The target is a 4Fe-4S dicluster domain-containing protein from Actinomycetes.

Target sequence: MFTTSAIVQISEEACVGCTRCVNVCPSEALAMEGRLAVLDEPKCVGCFKCLEACIPYNAISIRRDPNPRQLGVPAERWDRPEVIELCAMARFAPEQAICMCTSTSAAEVAAAIIDGVREPEELTLATGVRAKCGMWCLTPVMRLLAAHGVEIERTAKDYRIYADGDGTEVAIWTIPDDVADRYPEYRLRESLDAVESGKNLNSPAPMYPDIQPERKP

Starting minibinder sequence: GKQYYVNFKKLSESELRLFVLMVELIVEKARKEMPSKQSAAEFVIQNLKYVMPPEVFEKVIELAIEALASGDTEKFEKKLYKLLNSYR

Computed backbone of the complex, before any changes:
């Protein structure tokens, strides 16, 4: 869970209608009304991606949110049996942080999905995933949605993860043999196999402790 | 199934620095908190392969395991930033 403390605003005079801010918004808080970008304030999570996209025109600025909102699913809702089962089906420990920027757990995202949230952008608003870096947690979010039977075929936004212009959607992660041989004590080949074979993520030793990265000023 | 990972060509400077910080935190946590070298490697692999293309992962994993073994986070940060910035 986290609190928004800032909100963006759009200058009607400076906006040129290029749609860049709409395309990068992770919670779909921005839409075009005619040629003007308009903010749906309750949907703004204060990530400022739209401000960065608008640098050429400088039509977006920051103000303090006079009504900060707490976002996220309350922790007492994470330990329901169906939430734990969904995490296991997606091969996450419930306490595993899947968004490092916000320390959002697999259980929090799964709880939102069980409560009816079905779109990645709605999950951003409900849990804060993708609200900061936007990079780390997209794949875990998609795995949780897929495990619940939700199929997402939407075109990803510019900073979503894609194989680039060669079009491959199948990826094989390997560890170079010289690296594996150089560090035999880490058992890198076995470690990769363990990760890919879908081992039980609820082992007695925590494999995914919570991480709370600090926001850079 | 479909795979999604970071498009490094499109990262801003602040996004790249945040990504580097996140990888450092994963490696530091693995080194300090995992009960064995194999479990530290598993933790690092599990967290890194979900967010980057395979060819980037191959290079990043070398740096990450080097950092696990040495404990030299300052050298790791510099090498990692240089590597990932080269994709922009």
């Amino acid at each position: 869970m986290f609190t928004t403390s800032a909100i963006v605003q759009i200058s009607e005079e400076a906006c040129v209608g290029c749609t860049r801010c709409v395309n990068v918004c992770p919670s779909e808080a921005l839409a075009m009304e005619g040629r003007l970008a308009v903010l749906d304030e309750p949907k703004c999570v204060g990530c400022f991606k739209c401000l960065e996209a608008c640098i050429p025109y400088n039509a977006i600025s920051i103000r303090r949110d006079p009504n900060p909102r707490q976002l996220g699913v309350p922790a007492e809702r994470w330990d329901r049996p169906e939430v734990i089962e969904l995490c296991a089906m997606a091969r996450f420990a419930p306490e595993q942080a899947i968004c490092m920027c916000t320390s959002t757990s697999a259980a929090e995202v799964a709880a939102a999905i069980i409560d009816g949230v079905r779109e990645p952008e709605e999950l951003t608003l409900a849990t804060g995933v993708r609200a900061k870096c936007g990079m780390w947690c997209l794949t875990p979010v998609m795995r949780l949605l897929a495990a619940h039977g939700v199929e997402i075929e939407r075109t990803a936004k510019d900073y979503r993860i894609y194989a680039d212009g060669d079009g491959t959607e199948v990826a094989i992660w390997t560890i170079p043999d010289d690296v594996a041989d150089r560090y035999p004590e880490y058992r890198l080949r076995e470690s990769l196999d363990a990760v890919e074979s879908g081992k039980n993520l609820n082992s007695p030793a925590p494999m995914y402790p919570d991480i709370q990265p600090e926001r850079k000023p | 199934g479909k795979q999604y990972y970071v498009n490094f060509k499109k990262l801003s400077e602040s996004e790249l620095r945040l990504f580097v910080l996140m990888v450092e935190l994963i490696v530091e946590k693995a080194r300090k908190e995992m009960p064995s070298k194999q479990s530290a490697a598993e933790f690092v692999i599990q967290n890194l392969k979900y967010v980057m293309p395979p060819e980037v992962f191959e290079k990043v994993i070398e740096l990450a395991i080097e950092a696990l073994a040495s404990g030299d986070t300052e050298k790791f940060e510099k090498k990692l930033y240089k590597l990932l910035n080269s994709y922009r």

However plausible they look, all structures and binding effects here are computed, not measured.

## Mutant 1: Y5F

We begin with Y5F, at a binder tyrosine that only grazes the target's Thr139 and Ile161 to Ala163. Predicted binding is essentially unchanged, so the starting design remains the current lead. The binder shifts and Phe5 meets target Trp173, apparently for no net gain.

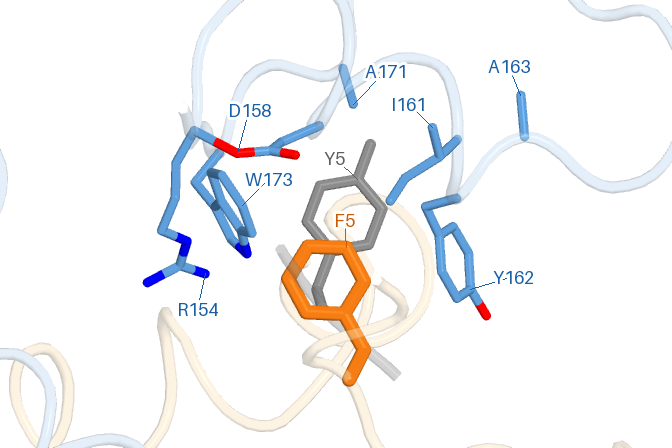
Y5F, with the old side chain gray, the new one orange, and target residues including Tyr162 and Trp173 blue. Only one of the repeated predictions is pictured each time, with dashes for its possible hydrogen bonds; the text counts only contacts that most of the models share.

## Mutant 2: F57V/E66G

In the binder's third helix, Phe57 rests on target Trp173, while Glu66 brushes target Tyr183. With F57V/E66G, predicted affinity is lower. No reliable pose emerges; lost aromatic packing or a helix loosened by glycine could be responsible.

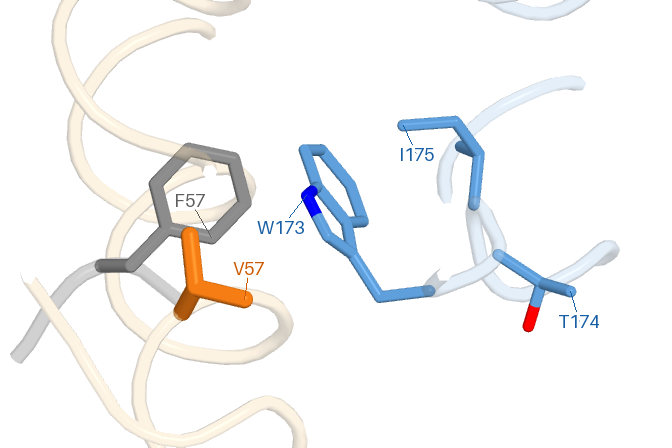
F57V beside target Trp173, Thr174 and Ile175.

## Mutant 3: E15K/A41V/F57T

These swaps span three helices. Glu15 forms a salt bridge with target Lys49, while Ala41 and Phe57 touch target Tyr186 and Trp173, respectively. The combination is predicted to be severely damaging. The binder cannot be placed with confidence, so charge repulsion, crowding and the missing ring are only candidate causes.

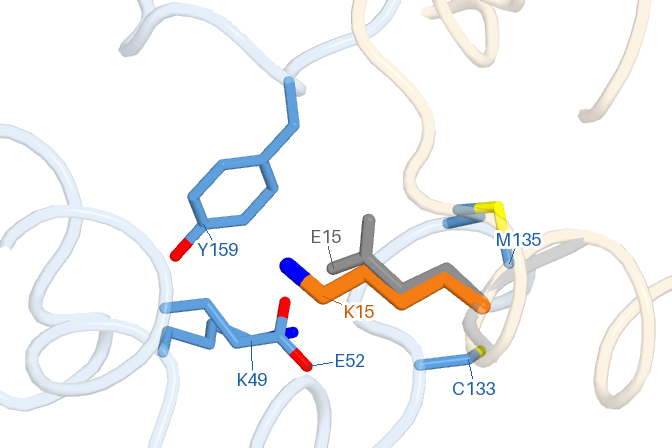
E15K, laid onto the earlier design's pose, near target Lys49 and Glu52.

## Mutant 4: Y50Q

Tyr50, in the binder's second helix, leans against target Arg143. With Y50Q, predicted affinity is much higher, and this becomes the current lead. Gln50 nestles against target Phe92 and Ile98, hydrogen-bonds to Gln96, and bonds through its backbone to Arg143. A slim, flexible amide probably fits this partly polar site better than a bulky ring.

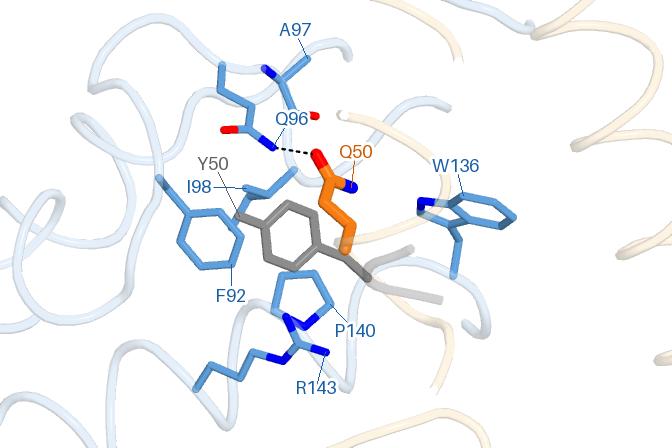
Y50Q among target Phe92, Gln96, Ile98 and Arg143.

## Mutant 5: Q3R

Q3R alters a loop residue whose backbone pairs with that of target Gly165. The swap is predicted to be neutral and is not kept. Arg3 preserves that bond and touches target Trp173, but its charge sits near target Arg143, so packing and repulsion may cancel.

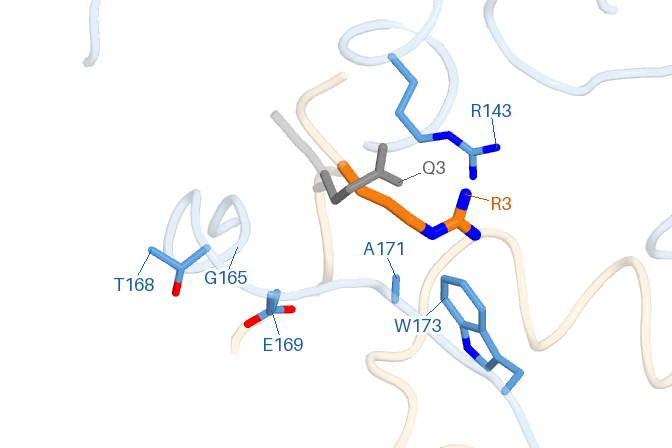
Q3R near target Arg143, Gly165 and Trp173.

## Mutant 6: M22H/A69K

Met22, in the binder's first helix, contacts target Met100, Trp136 and Tyr208; Ala69, in its third, contacts target Tyr183 and Tyr186. Predicted binding is improved, and both swaps join the current lead. His22 lies against target Met100, Cys133 and Trp136. Lys69 keeps both tyrosine contacts and adds a salt bridge to target Glu185. That charge pair is an appealing explanation, but neither swap is tested alone.

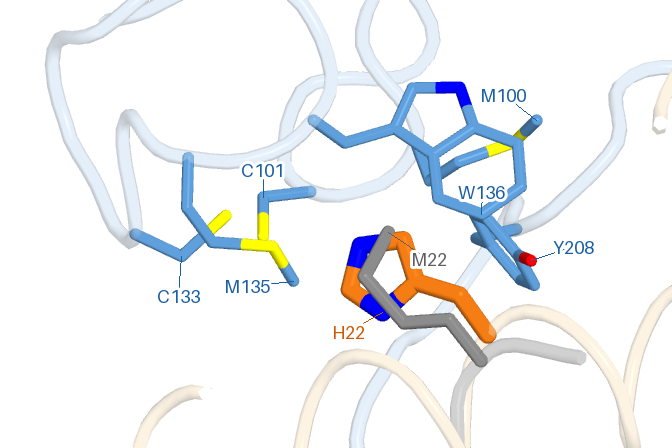
M22H beside target Met100, Cys133 and Trp136.

## Mutant 7: Y5L/H22F/F57V

Here the binder's Tyr5 only skims the target, His22 sits at the Met100 patch, and Phe57 covers target Trp173 and Ile175. The modelled interface deteriorates sharply. Leu5 makes a backbone bond with target Tyr162 and Phe22 adds target Met135, but Val57 no longer reaches Ile175. Shrinking position 57 is again a suspect, though the other swaps may contribute.

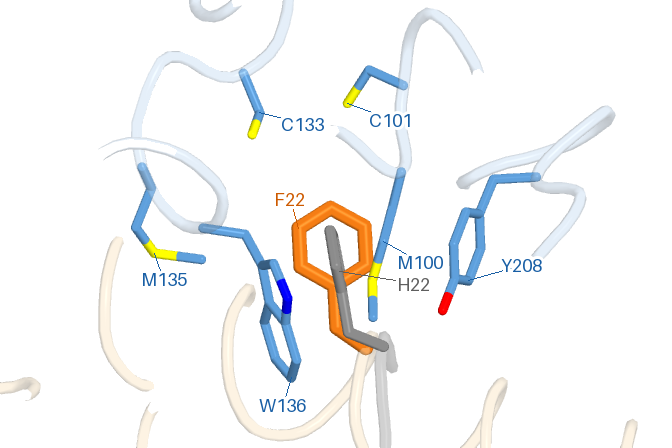
H22F near target Met100, Met135 and Trp136.

## Mutant 8: Y4W/H22L

Tyr4, on the binder's strand, touches target Met142 and Arg143, with a backbone hydrogen bond to the latter. His22 touches target Met100, Cys133 and Trp136. Y4W/H22L is predicted to be deleterious. Trp4 gains target Thr139, Arg154 and Asp164 but leaves Arg143, while Leu22 retains only Trp136. Either loss could matter.

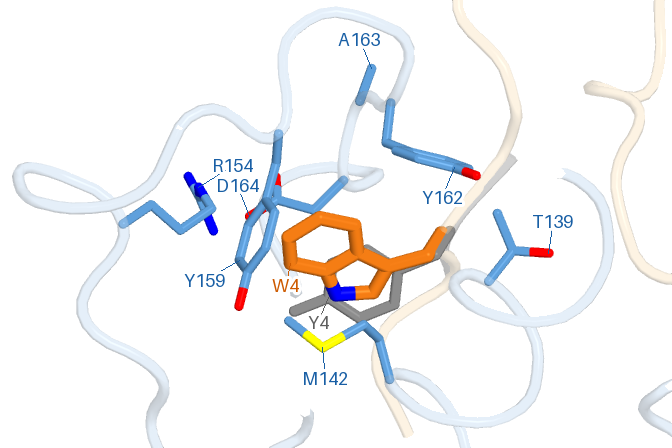
Y4W among target Thr139, Met142, Arg154 and Asp164.

## Mutant 9: Y4F

Y4F removes just the hydroxyl from that same tyrosine beside target Met142 and Arg143. Predicted binding is reduced. Phe4 touches more of the target, including Ala146 and Tyr162, yet its backbone bond to Arg143 disappears, as does binder Gln50's bond to target Ala97. The hydroxyl may help indirectly, by influencing how the ring and strand settle.

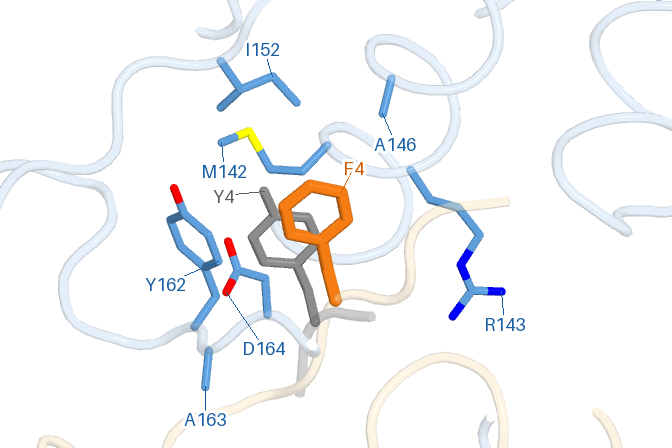
Y4F near target Met142, Arg143, Ala146 and Tyr162.

## Mutant 10: F43R/F57L/K69R

Phe43, in the binder's second helix, hardly reaches target Ser203; Phe57 lies on target Trp173 and Ile175; and Lys69 pairs with target Glu185. After these swaps, predicted affinity is far lower. Arg43 stays peripheral, Leu57 has no lasting contact, and Arg69 holds the target tyrosines without the salt bridge. The losses along the third helix plausibly add up.

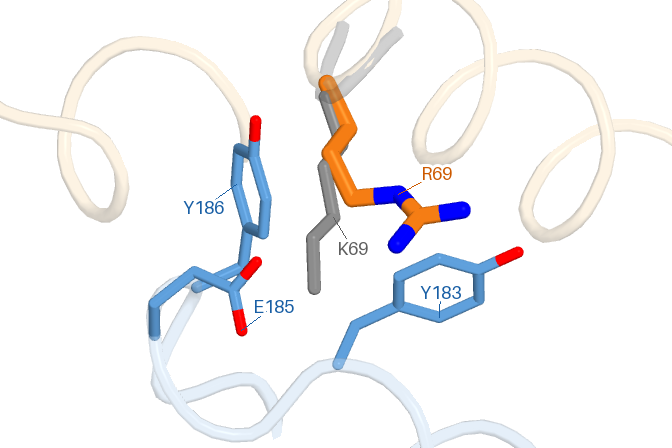
K69R beside target Tyr183, Glu185 and Tyr186.

## Mutant 11: Y4I/V23W/E62D

Binder Tyr4 meets target Met142 and Arg143, Val23 in the first helix meets target Trp136, and Glu62 in the third pairs with target Arg182. Together, the swaps are predicted to be damaging. Ile4 keeps the backbone bond to Arg143 but stops packing against it, and Trp23 loses Trp136, perhaps being too large to fit. Asp62 retains the salt bridge and bonds to target Tyr183, making it the less obvious suspect.

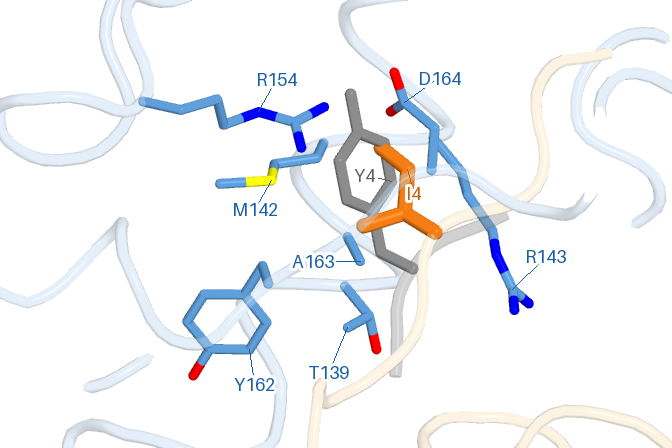
Y4I near target Thr139, Met142 and Arg143.

## Mutant 12: L25I/L48I/P53S

Leu25, in the binder's first helix, touches target Tyr208. Leu48, in the second, has no consistent partner, and loop residue Pro53 grazes target Trp173. The modelled interface improves, and all three swaps enter the current lead. Ile25 now rests on target Met100, while Ile48 and Ser53 gain no contacts. Better packing at Met100 may help, but the contacts do not clearly explain the result.

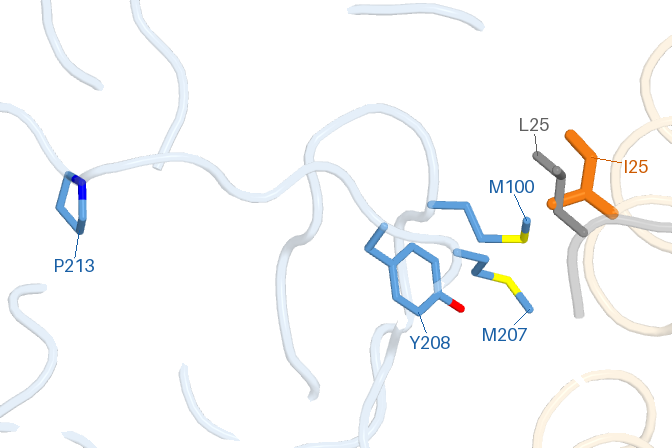
L25I beside target Met100, Met207 and Tyr208.

## Mutant 13: Y5N/E62M

Binder Tyr5 now lies against target Tyr162, their backbones paired. Binder Glu62 bridges to target Arg182 but also sits near the negative Asp178. Y5N/E62M is predicted to be tolerated, with no clear advantage, so the current lead stands. Asn5 bonds instead to target Arg143 and Asp164. Met62 keeps contact with target Val179 and sheds both an attraction and a repulsion, which may balance.

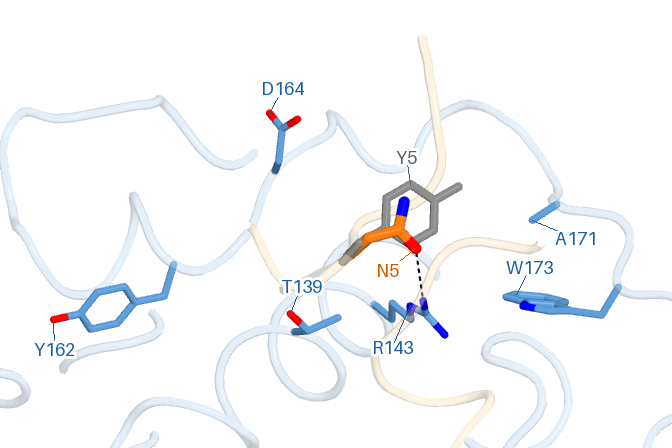
Y5N among target Arg143, Tyr162 and Asp164.

## Mutant 14: M52E/P54W/I65Y

The backbone of binder loop residue Met52 bonds to target Arg143 and Trp173. In the following helix, Pro54 fits against target Ile172 and Trp173, and Ile65 against target Tyr183, Tyr186 and Leu188. Predicted binding is greatly reduced. Without a trustworthy pose, we can only suspect that the large rings crowd these sites or that the new charge is poorly accommodated.

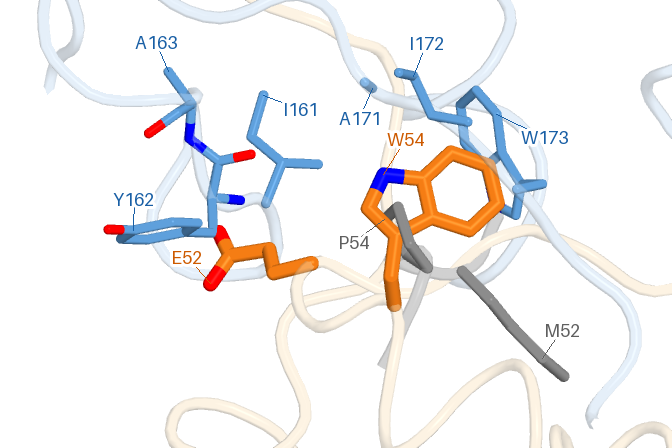
M52E/P54W, laid onto the earlier design's pose, near target Ile172 and Trp173.

## Mutant 15: N7D

Asn7, in the loop after the binder's strand, hydrogen-bonds to the backbone of target Tyr159 and lies along Arg160 to Tyr162. N7D is predicted to be deleterious. Asp7 contacts only target Ile161. Unlike asparagine, aspartate has no side-chain hydrogen-bond donor, which may explain why it lets go of Tyr159.

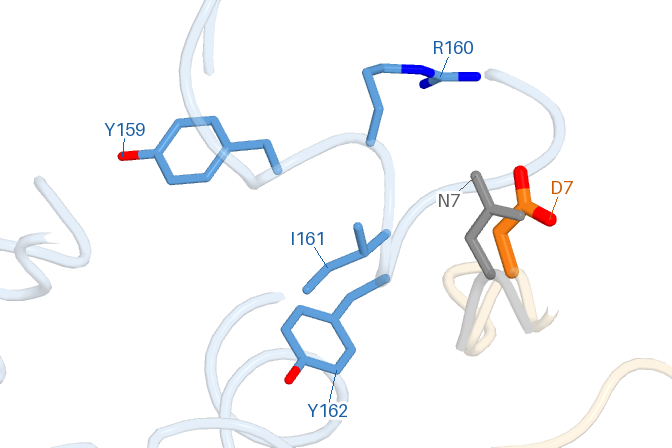
N7D alongside target Tyr159, Arg160, Ile161 and Tyr162.

## What this target wants

The best design overall is mutant 12, carrying M22H/L25I/L48I/Y50Q/P53S/A69K. Its predicted affinity is much higher than the starting design's, and its interface is modelled with confidence.

Final sequence: GKQYYVNFKKLSESELRLFVLHVEIIVEKARKEMPSKQSAAEFVIQNIKQVMSPEVFEKVIELAIEALKSGDTEKFEKKLYKLLNSYR

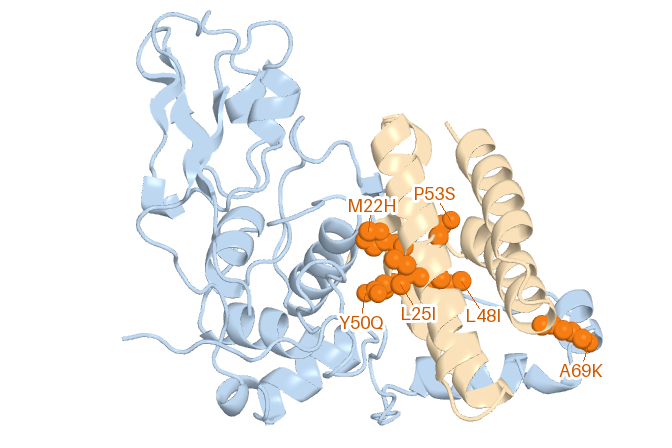
The final complex, with the target pale blue, the binder pale orange, and side chains that differ from the start as orange spheres.

The predictions favor broad hydrophobic packing supported by well-placed polar groups. Binder Leu18, Phe19, His22, Val23, Ile25 and Ile26 cover the target patch around Met100, Met135 and Trp136. Binder Pro54 and Phe57 meet target Trp173, while binder Ala41, Ile65 and Lys69 gather around target Tyr186, the lysine also reaching Glu185.

Single swaps give the firmest guidance: the predictions prefer glutamine to tyrosine at binder position 50, tyrosine to phenylalanine at 4, and a neutral amide to an acid at 7. Positions 3, 5 and 62 look more permissive, and the swaps kept at 22, 25, 48, 53 and 69 are supported only in combination.

The predictions also argue for keeping the ring at 57, since every mutant that shrinks it has lower computed affinity, although always alongside other swaps. With the same caution, they discourage extra bulk at 23, 41, 54 and 65, charge reversal at 15, and a new negative charge at 52.